Editing an antibody Fv against a YHS domain-containing protein

The starting design was an antibody Fv whose heavy chain (HC) and light chain (LC) sat mainly on loops near the N terminus of a YHS domain-containing protein from a Verrucomicrobiales bacterium. All structures and effects on binding described here were computed, not measured.

The target sequence: MAQEQKLCPLMIEDEVDPEEFVEYKGKKIYMCCGSCVKKFKKDPDYYVKLTSNLLPQIEKSLLNKKVKLIEQKFCMVYEDRVVSPKSYVHEHNGKKYYFWSSTAIRRFKAKPDFYIERAKKNSNVKKLALKK

The starting design: VH: EVQLQQSGPELVQPGASVKISCKTSGYIGTHSWIHWVKQSHGKSLEWIGGINVSKGTASYKQSFKDKATLTVDKSSSTAYMELNSLTSEDSAVYYCATLAYLYWGQGTLVTVSA VL: DILLTQSPAILSVSPGERVSFSCRASQSIGINIHWFQQRINGSPRLLIEYASRSLSGIPSRFSGSGSGTDFTLTINSVESEDIADYYCQQFAPGGATFGSGTKLEIK

Here is the predicted structure of the unmutated complex.
């Protein structure tokens, strides 16, 4: 059965590269680049559960039921890049925010209220919601 | 919002070459692909090839490997397709598309004079 | 290579009627079928991905079904703006195959 993934689960506005993949429970999961392959391997159960709507080859039964998703789905600065509990973290006004990279933390620190307000309107969150 | 703007219509002689451009505006992902699709008059869509914009590497349908050459200029956000050794069978509308065919250019009509 | 055969080539219906577009794959492709609309002088527009998943902003009258080799796009109650050609597509990284197309006409 040919199940063809369209988008990278880590950088969700990037199309997959057929040469960049990992094996996950007998299925190939494709990424857009080698850097995403490396990031995926650091928290595979989490990323698969978070992005299962983008992974047609991953049946619901393959999801780790013990994984708990954090509220924040995407980097505060790079709104197309997903985060996990193992991602870069920075605390601002007593709240933890998650980031794709240390560069993203530096950009956030320059204007934190801007990024916090922008993140409330991030339309990419709908792309991860299970529906239909 | 992503938009793909293609170069204008081309009228060319048999045996010549033509180079079609596809310029992206708006954000597309760093590792996006630009796909090229042929549509002959009143007919279905046929995939020609695609190019990975970050690697600059192209993939082609076997029947187009000797017909089409795909390139990309990252500094101008423009992808190109060159069609060589044109015949009347090459007369068609050519589209570019990105993000797994979610966004399409407006099409470029190529007419090879009889 | 996968061959996608759409039938019929032309559908002619009255406004308000239910219409179904057929797409058959030459071998099993699971749910790897995506449906496009192309209006006269327009570019293709993605309506349905993965056989049955509607894109945001697509009217609810459009739905898709099927798996394996037989796939259907349905318009529950046709409207005049639905006059277009409809294509099914099998997606692959680094390649795609499109069906032969079905033209929808409104009487």
């Amino acid at each position: 059965m040919a199940q063809e993934q369209k988008l990278c689960p880590l950088m969700i506005e990037d199309e997959v590269d057929p040469e960049e993949f990992v094996e996950y429970k007998g299925k190939k999961i494709y990424m857009c680049c080698g850097s995403c392959v490396k990031k995926f391997k650091k928290d595979p159960d989490y990323y698969v559960k978070l992005t299962s709507n983008l992974l047609p080859q991953i049946e619901k039964s393959l999801l780790n039921k013990k994984v708990k998703l954090i509220e924040q789905k995407f980097c505060m600065v790079y709104e197309d890049r997903v985060v996990s509990p193992k991602s870069y973290v920075h605390e601002h006004n007593g709240k933890k925010y998650y980031f794709w990279s240390s560069t993203a933390i530096r950009r956030f620190k320059a204007k934190p209220d801007f990024y916090i307000e922008r993140a409330k309107k991030n339309s990419n969150v709908k792309k991860l919601a299970l529906k239909k | 919002e992503v938009q793909l703007q293609q170069s204008g219509p081309e009228l060319v002689q048999p045996g010549a070459s033509v180079k079609i451009s596809c310029k992206t505006s708006g954000y597309i992902g760093t590792h996006s692909w630009i796909h090229w699709v042929k549509q002959s008059h009143g007919k279905s869509l046929e995939w020609i090839g695609g190019i990975n914009v970050s690697k600059g590497t192209a993939s082609y349908k076997q029947s187009f490997k000797d017909k089409a050459t795909l390139t990309v200029d990252k500094s101008s956000s423009t992808a190109y397709m060159e069609l060589n050794s044109l015949t009347s069978e090459d007369s068609a509308v050519y589209y570019c598309a990105t993000l797994a065919y979610l966004y399409w250019g407006q099409g470029t009509l190529v007419t090879v004079s009889a | 290579d996968i061959l996608l055969t759409q039938s019929p080539a032309i559908l002619s219906v009255s406004p308000g009627e239910r219409v179904s577009f057929s797409c058959r794959a030459s071998q099993s492709i699971g749910i790897n079928i995506h449906w496009f609309q192309q209006r006269i002088n327009g570019s293709p527009r993605l309506l349905i991905e993965y056989a049955s998943r509607s894109l945001s902003g697509i009217p609810s009258r459009f739905s898709g079904s099927g798996s394996g080799t037989d796939f259907t796009l349905t318009i529950n109650s046709v409207e005049s703006e639905d006059i277009a050609d409809y294509y099914c597509q099998q997606f692959a990284p680094g390649g795609a195959t499109f069906g032969s197309g079905t033209k929808l006409e409104i009487k």

Residues are numbered sequentially along each chain, not by an antibody numbering scheme. The HC faced an acidic stretch: HC H31 hydrogen-bonded to target D14, HC H35 did the same with target E15, and HC K55 formed salt bridges with target D17, E19 and E20. On the other side, LC H34, E49, Y50 and F91 gathered around target K6, while LC P93 rested against target V16 and P18.

The first mutant, HC A100->G, was predicted to weaken binding. In CDR-H3, the alanine had leaned on target K6 while its backbone hydrogen-bonded to target E15. Glycine kept that bond and added one to target K6, but had no side chain for packing. The missing methyl group, or a more flexible loop, may have outweighed the new bonding. The starting design remained the running best.

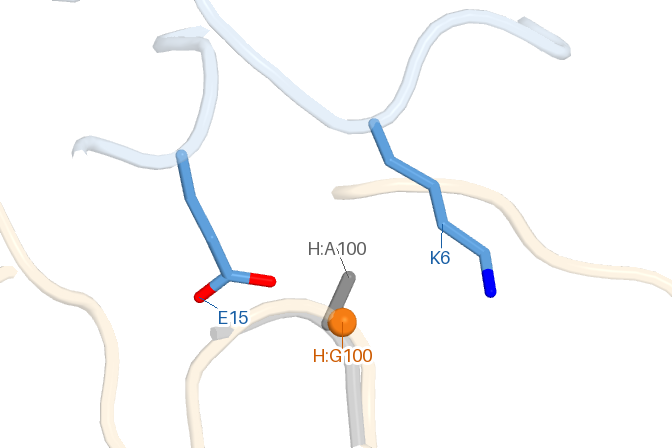
HC A100->G beside target K6 and E15, with the old side chain in gray, the new residue in orange and the target residues in blue. Throughout, dashed lines are the polar contacts of just the one model drawn; a bond that most other predictions lack is treated as absent in the text.

HC L99->Y/LC I29->F came out far behind in the prediction. The tyrosine in CDR-H3 retained leucine's contacts with target L7 and E13 and added a hydrogen bond to target K127. The phenylalanine in CDR-L1 reached target A2, where isoleucine had made no lasting contact. These added contacts did not explain the loss, and neither edit was kept.

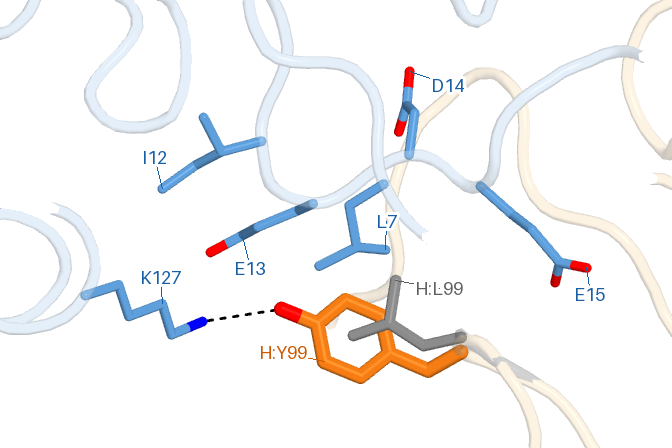
HC L99->Y among target L7, E13, E15 and K127.

With HC S32->N/HC S54->G, computed binding stayed about level. HC position 32 in CDR-H1 only grazed the area around target E13 and D14 with either residue, and HC position 54 in CDR-H2 never settled against the target. Nearby, HC H31 lost its side-chain contacts with target D14, at no evident net cost. The running best was unchanged.

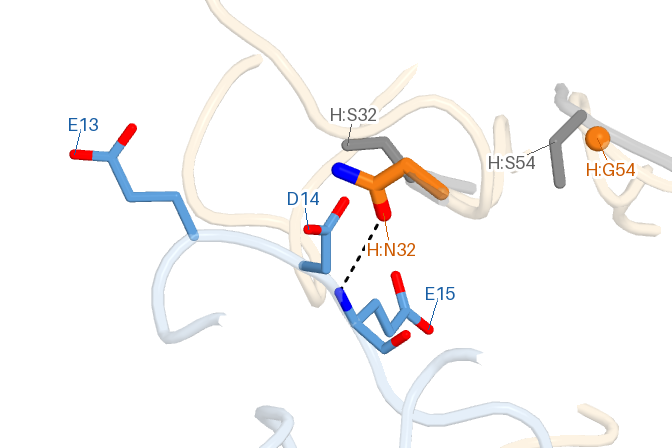
HC S32->N/HC S54->G with target E13, D14 and E15.

HC I28->F/LC N32->G was predicted to strengthen binding. HC position 28 in CDR-H1 had no persistent contact before or after. In CDR-L1, the asparagine had pressed against target E4, which glycine only brushed. Meanwhile LC I31 gained packing against target P56, and LC H34 lost its hydrogen bond to target K6. Removing a side chain may have let the loop sit better, though the gain could not be assigned to either edit. The pair became the running best.

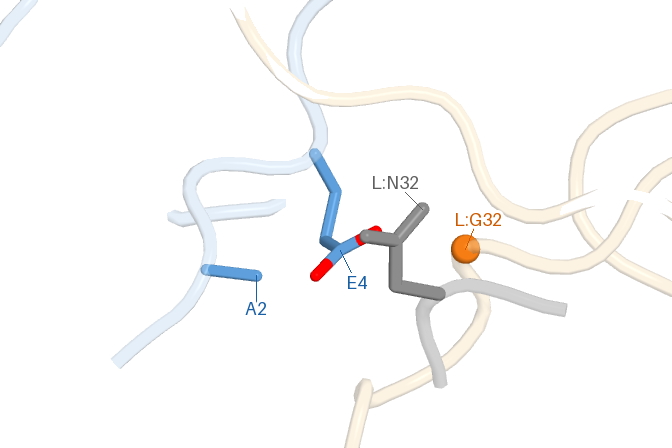
LC N32->G near target A2 and E4.

Adding LC A92->Y sent computed binding up. The alanine in CDR-L3 had not engaged the target, whereas tyrosine lightly touched target Q3. New packing also appeared between LC I29 and target E4, and between LC P93 and target Y30. The ring may therefore have helped by seating its neighbors as much as by its own contact. This edit was carried forward.

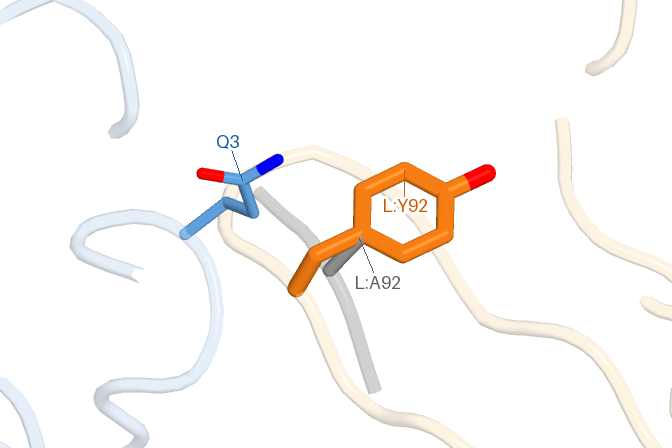
LC A92->Y next to target Q3.

HC Y101->F came out ahead in the prediction. The edit removed a hydroxyl group from a CDR-H3 ring, but neither residue held a contact with the target, so the contacts offered no explanation. An indirect effect on the loop's shape was possible. The phenylalanine joined the running best.

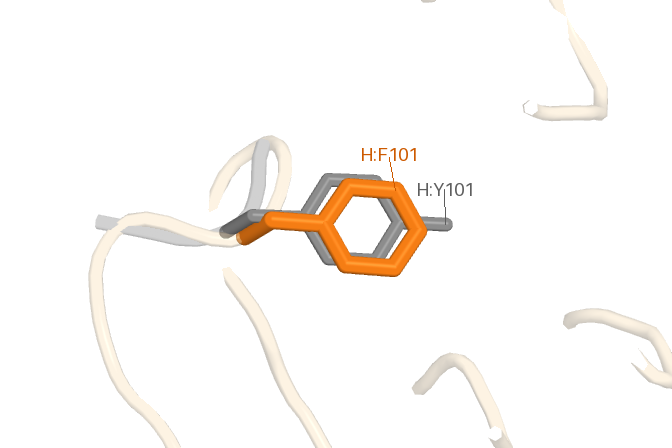
HC Y101->F, with no target residue close enough to be drawn.

LC R53->N/LC F91->L gave a large predicted loss. The CDR-L2 arginine had hydrogen-bonded to both the backbone and side chain of target N53, and the shorter asparagine did neither. In CDR-L3, phenylalanine had lain against target Q5, K6 and E15, of which leucine retained only K6. LC I31 also came away from target P56. Either edit could have been costly, and both were dropped.

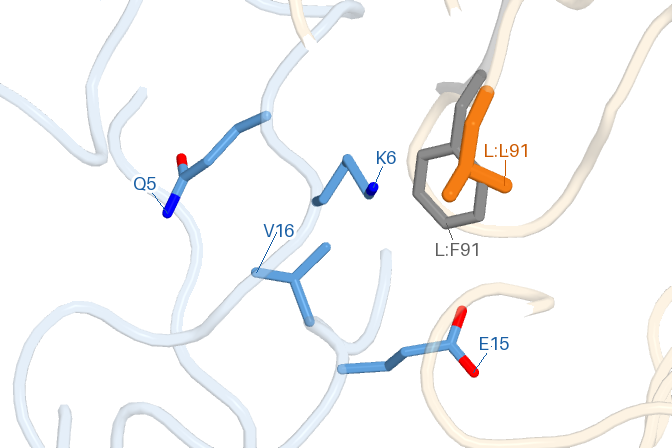
LC F91->L among target Q5, K6, E15 and V16.

Computed binding went down with LC P93->V. Valine touched the same target residues as proline had, Q3, V16, P18 and Y30, and its backbone even hydrogen-bonded to that of target Q3. With the local contacts preserved, a plausible cause was the loss of proline's ring, which restricts the backbone and may have held CDR-L3 in a useful shape. The running best kept its proline.

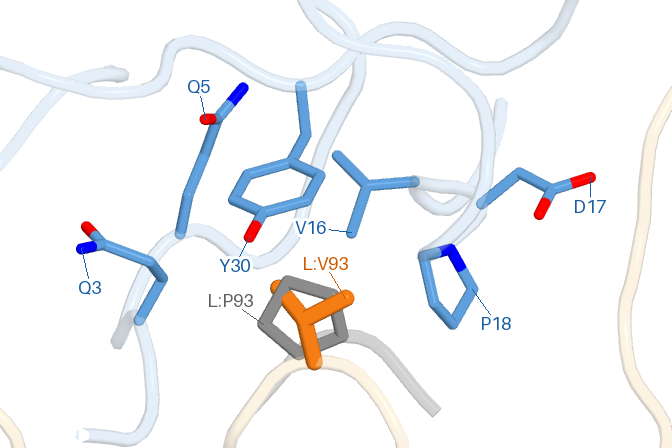
LC P93->V facing target Q3, V16, P18 and Y30.

HC T30->H/LC Y50->I was predicted to weaken binding greatly. Histidine in CDR-H1 preserved threonine's contacts with target M11 and D14 and added a hydrogen bond to target R81. In CDR-L2, tyrosine had hydrogen-bonded to the backbone of target E4 and K6 while lying against target K6 and P56. Isoleucine, with neither ring nor hydroxyl, kept only the contact with P56. That made the LC edit the likelier cause, although this discarded pair did not isolate it.

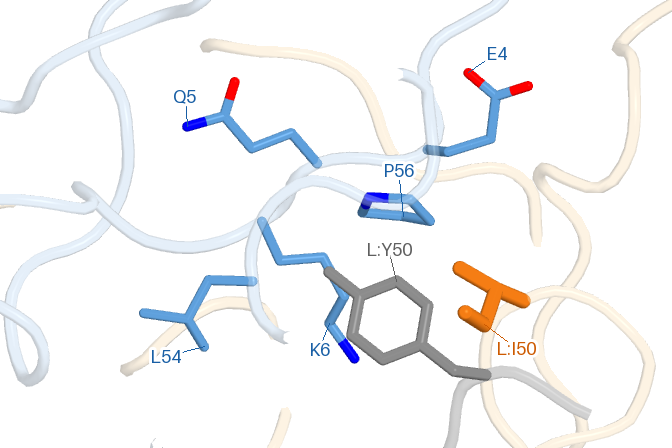
LC Y50->I with target E4, K6 and P56.

LC P93->Y fell far behind the running best in the prediction. Tyrosine still met target V16 and P18 but gave up target Q3 and Y30. The changes spread across the interface, as HC W33 lost its packing with target D17 and P18, and HC H35 its packing with target E15. Taken with the valine result, this suggested that the site suited a compact, rigid residue and that a bulky one disturbed the wider fit.

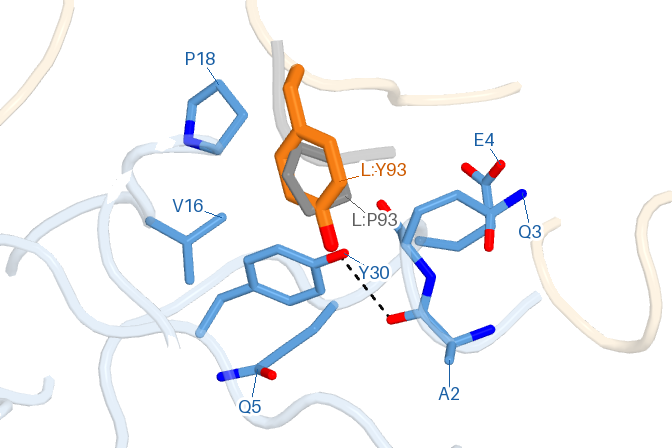
LC P93->Y alongside target Q3, V16, P18 and Y30.

For LC Y50->K, computed binding dropped sharply. Lysine hydrogen-bonded to the backbone of target N53, while LC R53 lost its own bond to that backbone. Tyrosine's contacts with target E4, K6 and P56 all disappeared. A flexible positive side chain apparently could not replace the ring and hydroxyl, and its charge may have sat poorly near target K6. Tyrosine stayed.

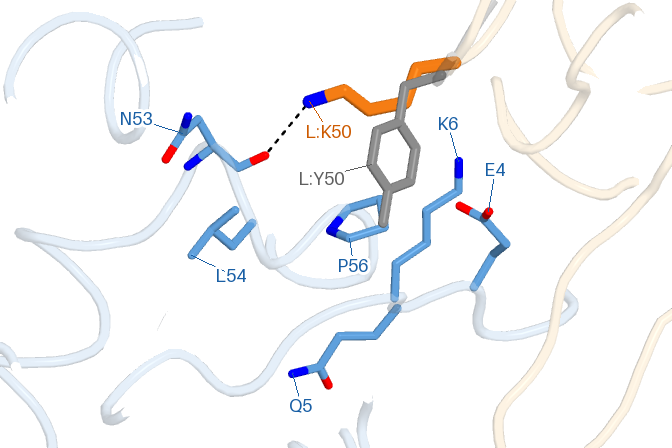
LC Y50->K among target E4, K6, N53 and P56.

HC L99->G/LC R53->Y came out roughly even in the prediction. In the running best, the leucine only skimmed target L7, E13 and E15, so glycine had little packing to lose. The LC tyrosine exchanged arginine's bonds to target N53 for packing against target K126 and K127. Elsewhere, LC E49 gained a salt bridge to target K127, while HC T30 and H31 lost their backbone bonds to target D14. The changes seemed to cancel, and the pair was not kept.

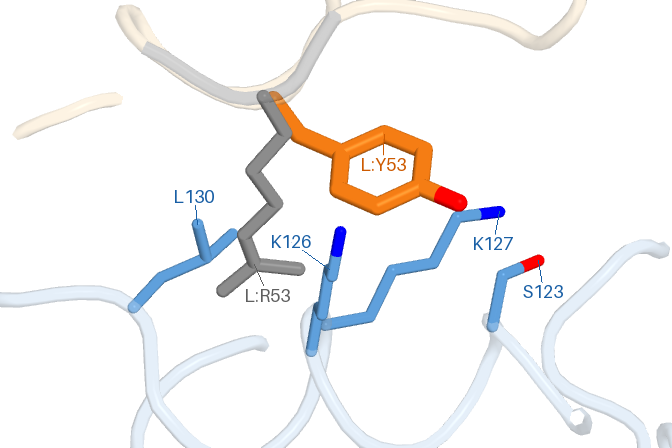
LC R53->Y near target S123, K126, K127 and L130, with the old binder laid onto the new pose.

HC K55->H/LC Y50->N produced a large predicted loss. The CDR-H2 lysine had paired its positive charge with target D17, E19 and E20, whereas histidine, shorter and mostly neutral, merely hydrogen-bonded to D17. The LC asparagine made only glancing contact with target E4, N53 and P56, losing tyrosine's backbone bonds. Both edits removed plausible anchors, so their shares of the loss were unclear. Neither was retained.

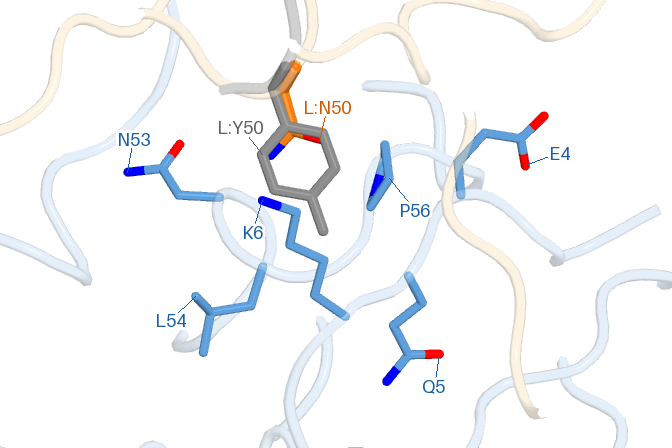
LC Y50->N beside target E4, K6, N53 and P56.

On its own, HC T30->H left computed binding about the same and was not carried forward. Here histidine formed no stable contact, giving up threonine's packing against target M11 and its backbone bond to target D14. Those contacts therefore looked dispensable. The result also pointed to LC Y50->I as the main source of the loss when the two edits were combined.

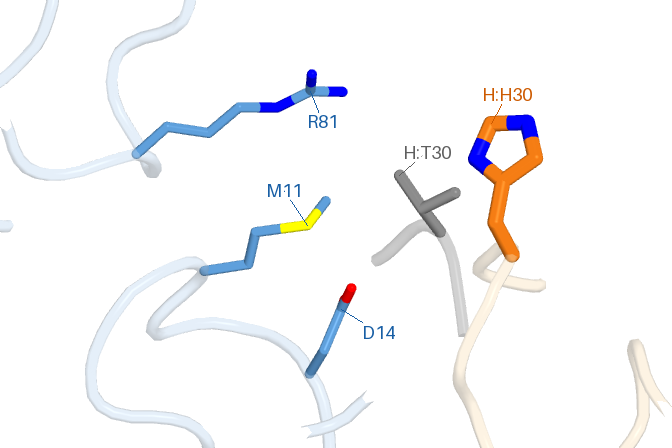
HC T30->H with target M11, D14 and R81.

HC F28->Q/HC G29->N made no clear difference to predicted binding. Glutamine lost phenylalanine's faint touch on target E13, while asparagine hydrogen-bonded to target D14 and the backbone of target E13, which glycine had only brushed. However, HC T30 and H31 lost their backbone bonds to target D14. CDR-H1 appeared to have traded one set of bonds for another, and the running best stood.

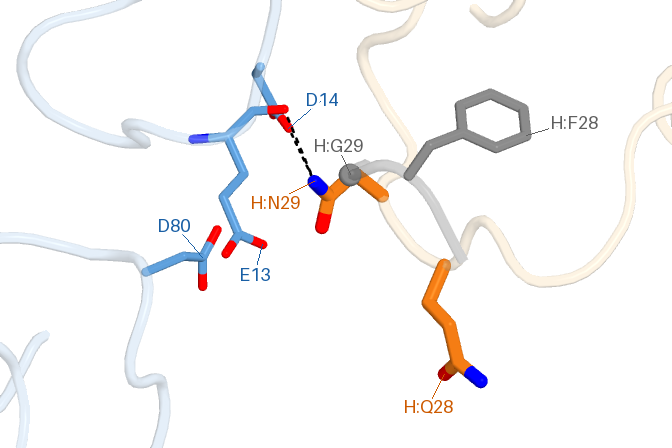
HC F28->Q/HC G29->N near target E13, D14 and D80.

The best design overall carried HC I28->F/HC Y101->F/LC N32->G/LC A92->Y, and it came out far ahead of the start in the prediction, with a confidently modelled interface.

Its sequence: VH: EVQLQQSGPELVQPGASVKISCKTSGYFGTHSWIHWVKQSHGKSLEWIGGINVSKGTASYKQSFKDKATLTVDKSSSTAYMELNSLTSEDSAVYYCATLAFLYWGQGTLVTVSA VL: DILLTQSPAILSVSPGERVSFSCRASQSIGIGIHWFQQRINGSPRLLIEYASRSLSGIPSRFSGSGSGTDFTLTINSVESEDIADYYCQQFYPGGATFGSGTKLEIK

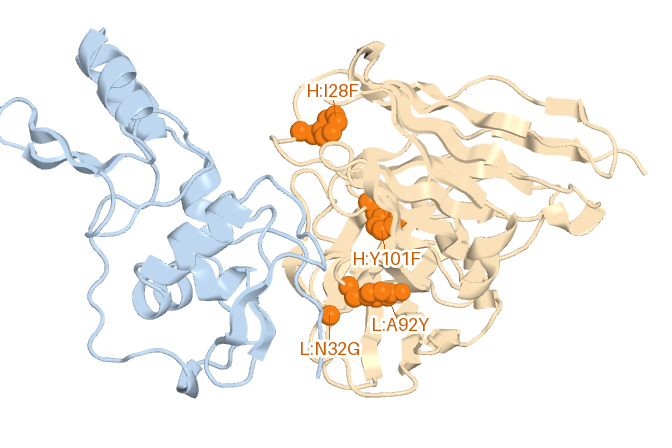
The whole final complex, with the target in pale blue, the binder in pale orange and the side chains that differ from the start as orange spheres.

Against this target, the predictions favored a binder that enclosed target K6 and the backbone around it. The clearest preferences were tyrosine at LC 50, offering both a ring and a hydroxyl, alanine over glycine at HC 100, and proline at LC 93 against target V16, P18 and Y30. LC E49 supplied a negative charge for target K6. Along the acidic loop, the best design used hydrogen bonds from HC H31, H35 and N52, aromatic packing from HC W33 and a positive charge at HC K55. That lysine, the ring of LC F91 and the long side chain of LC R53 looked worth keeping, though they were changed only in pairs, and one pair with tyrosine at LC 53 was tolerated.

The predicted gains came from positions with little direct contact: glycine at LC 32 together with phenylalanine at HC 28, tyrosine at LC 92 and phenylalanine at HC 101. The predictions disfavored replacing LC Y50 or P93 and stripping the methyl group from HC A100, and they gave no reward for new hydrogen bonds that came at the expense of existing contacts.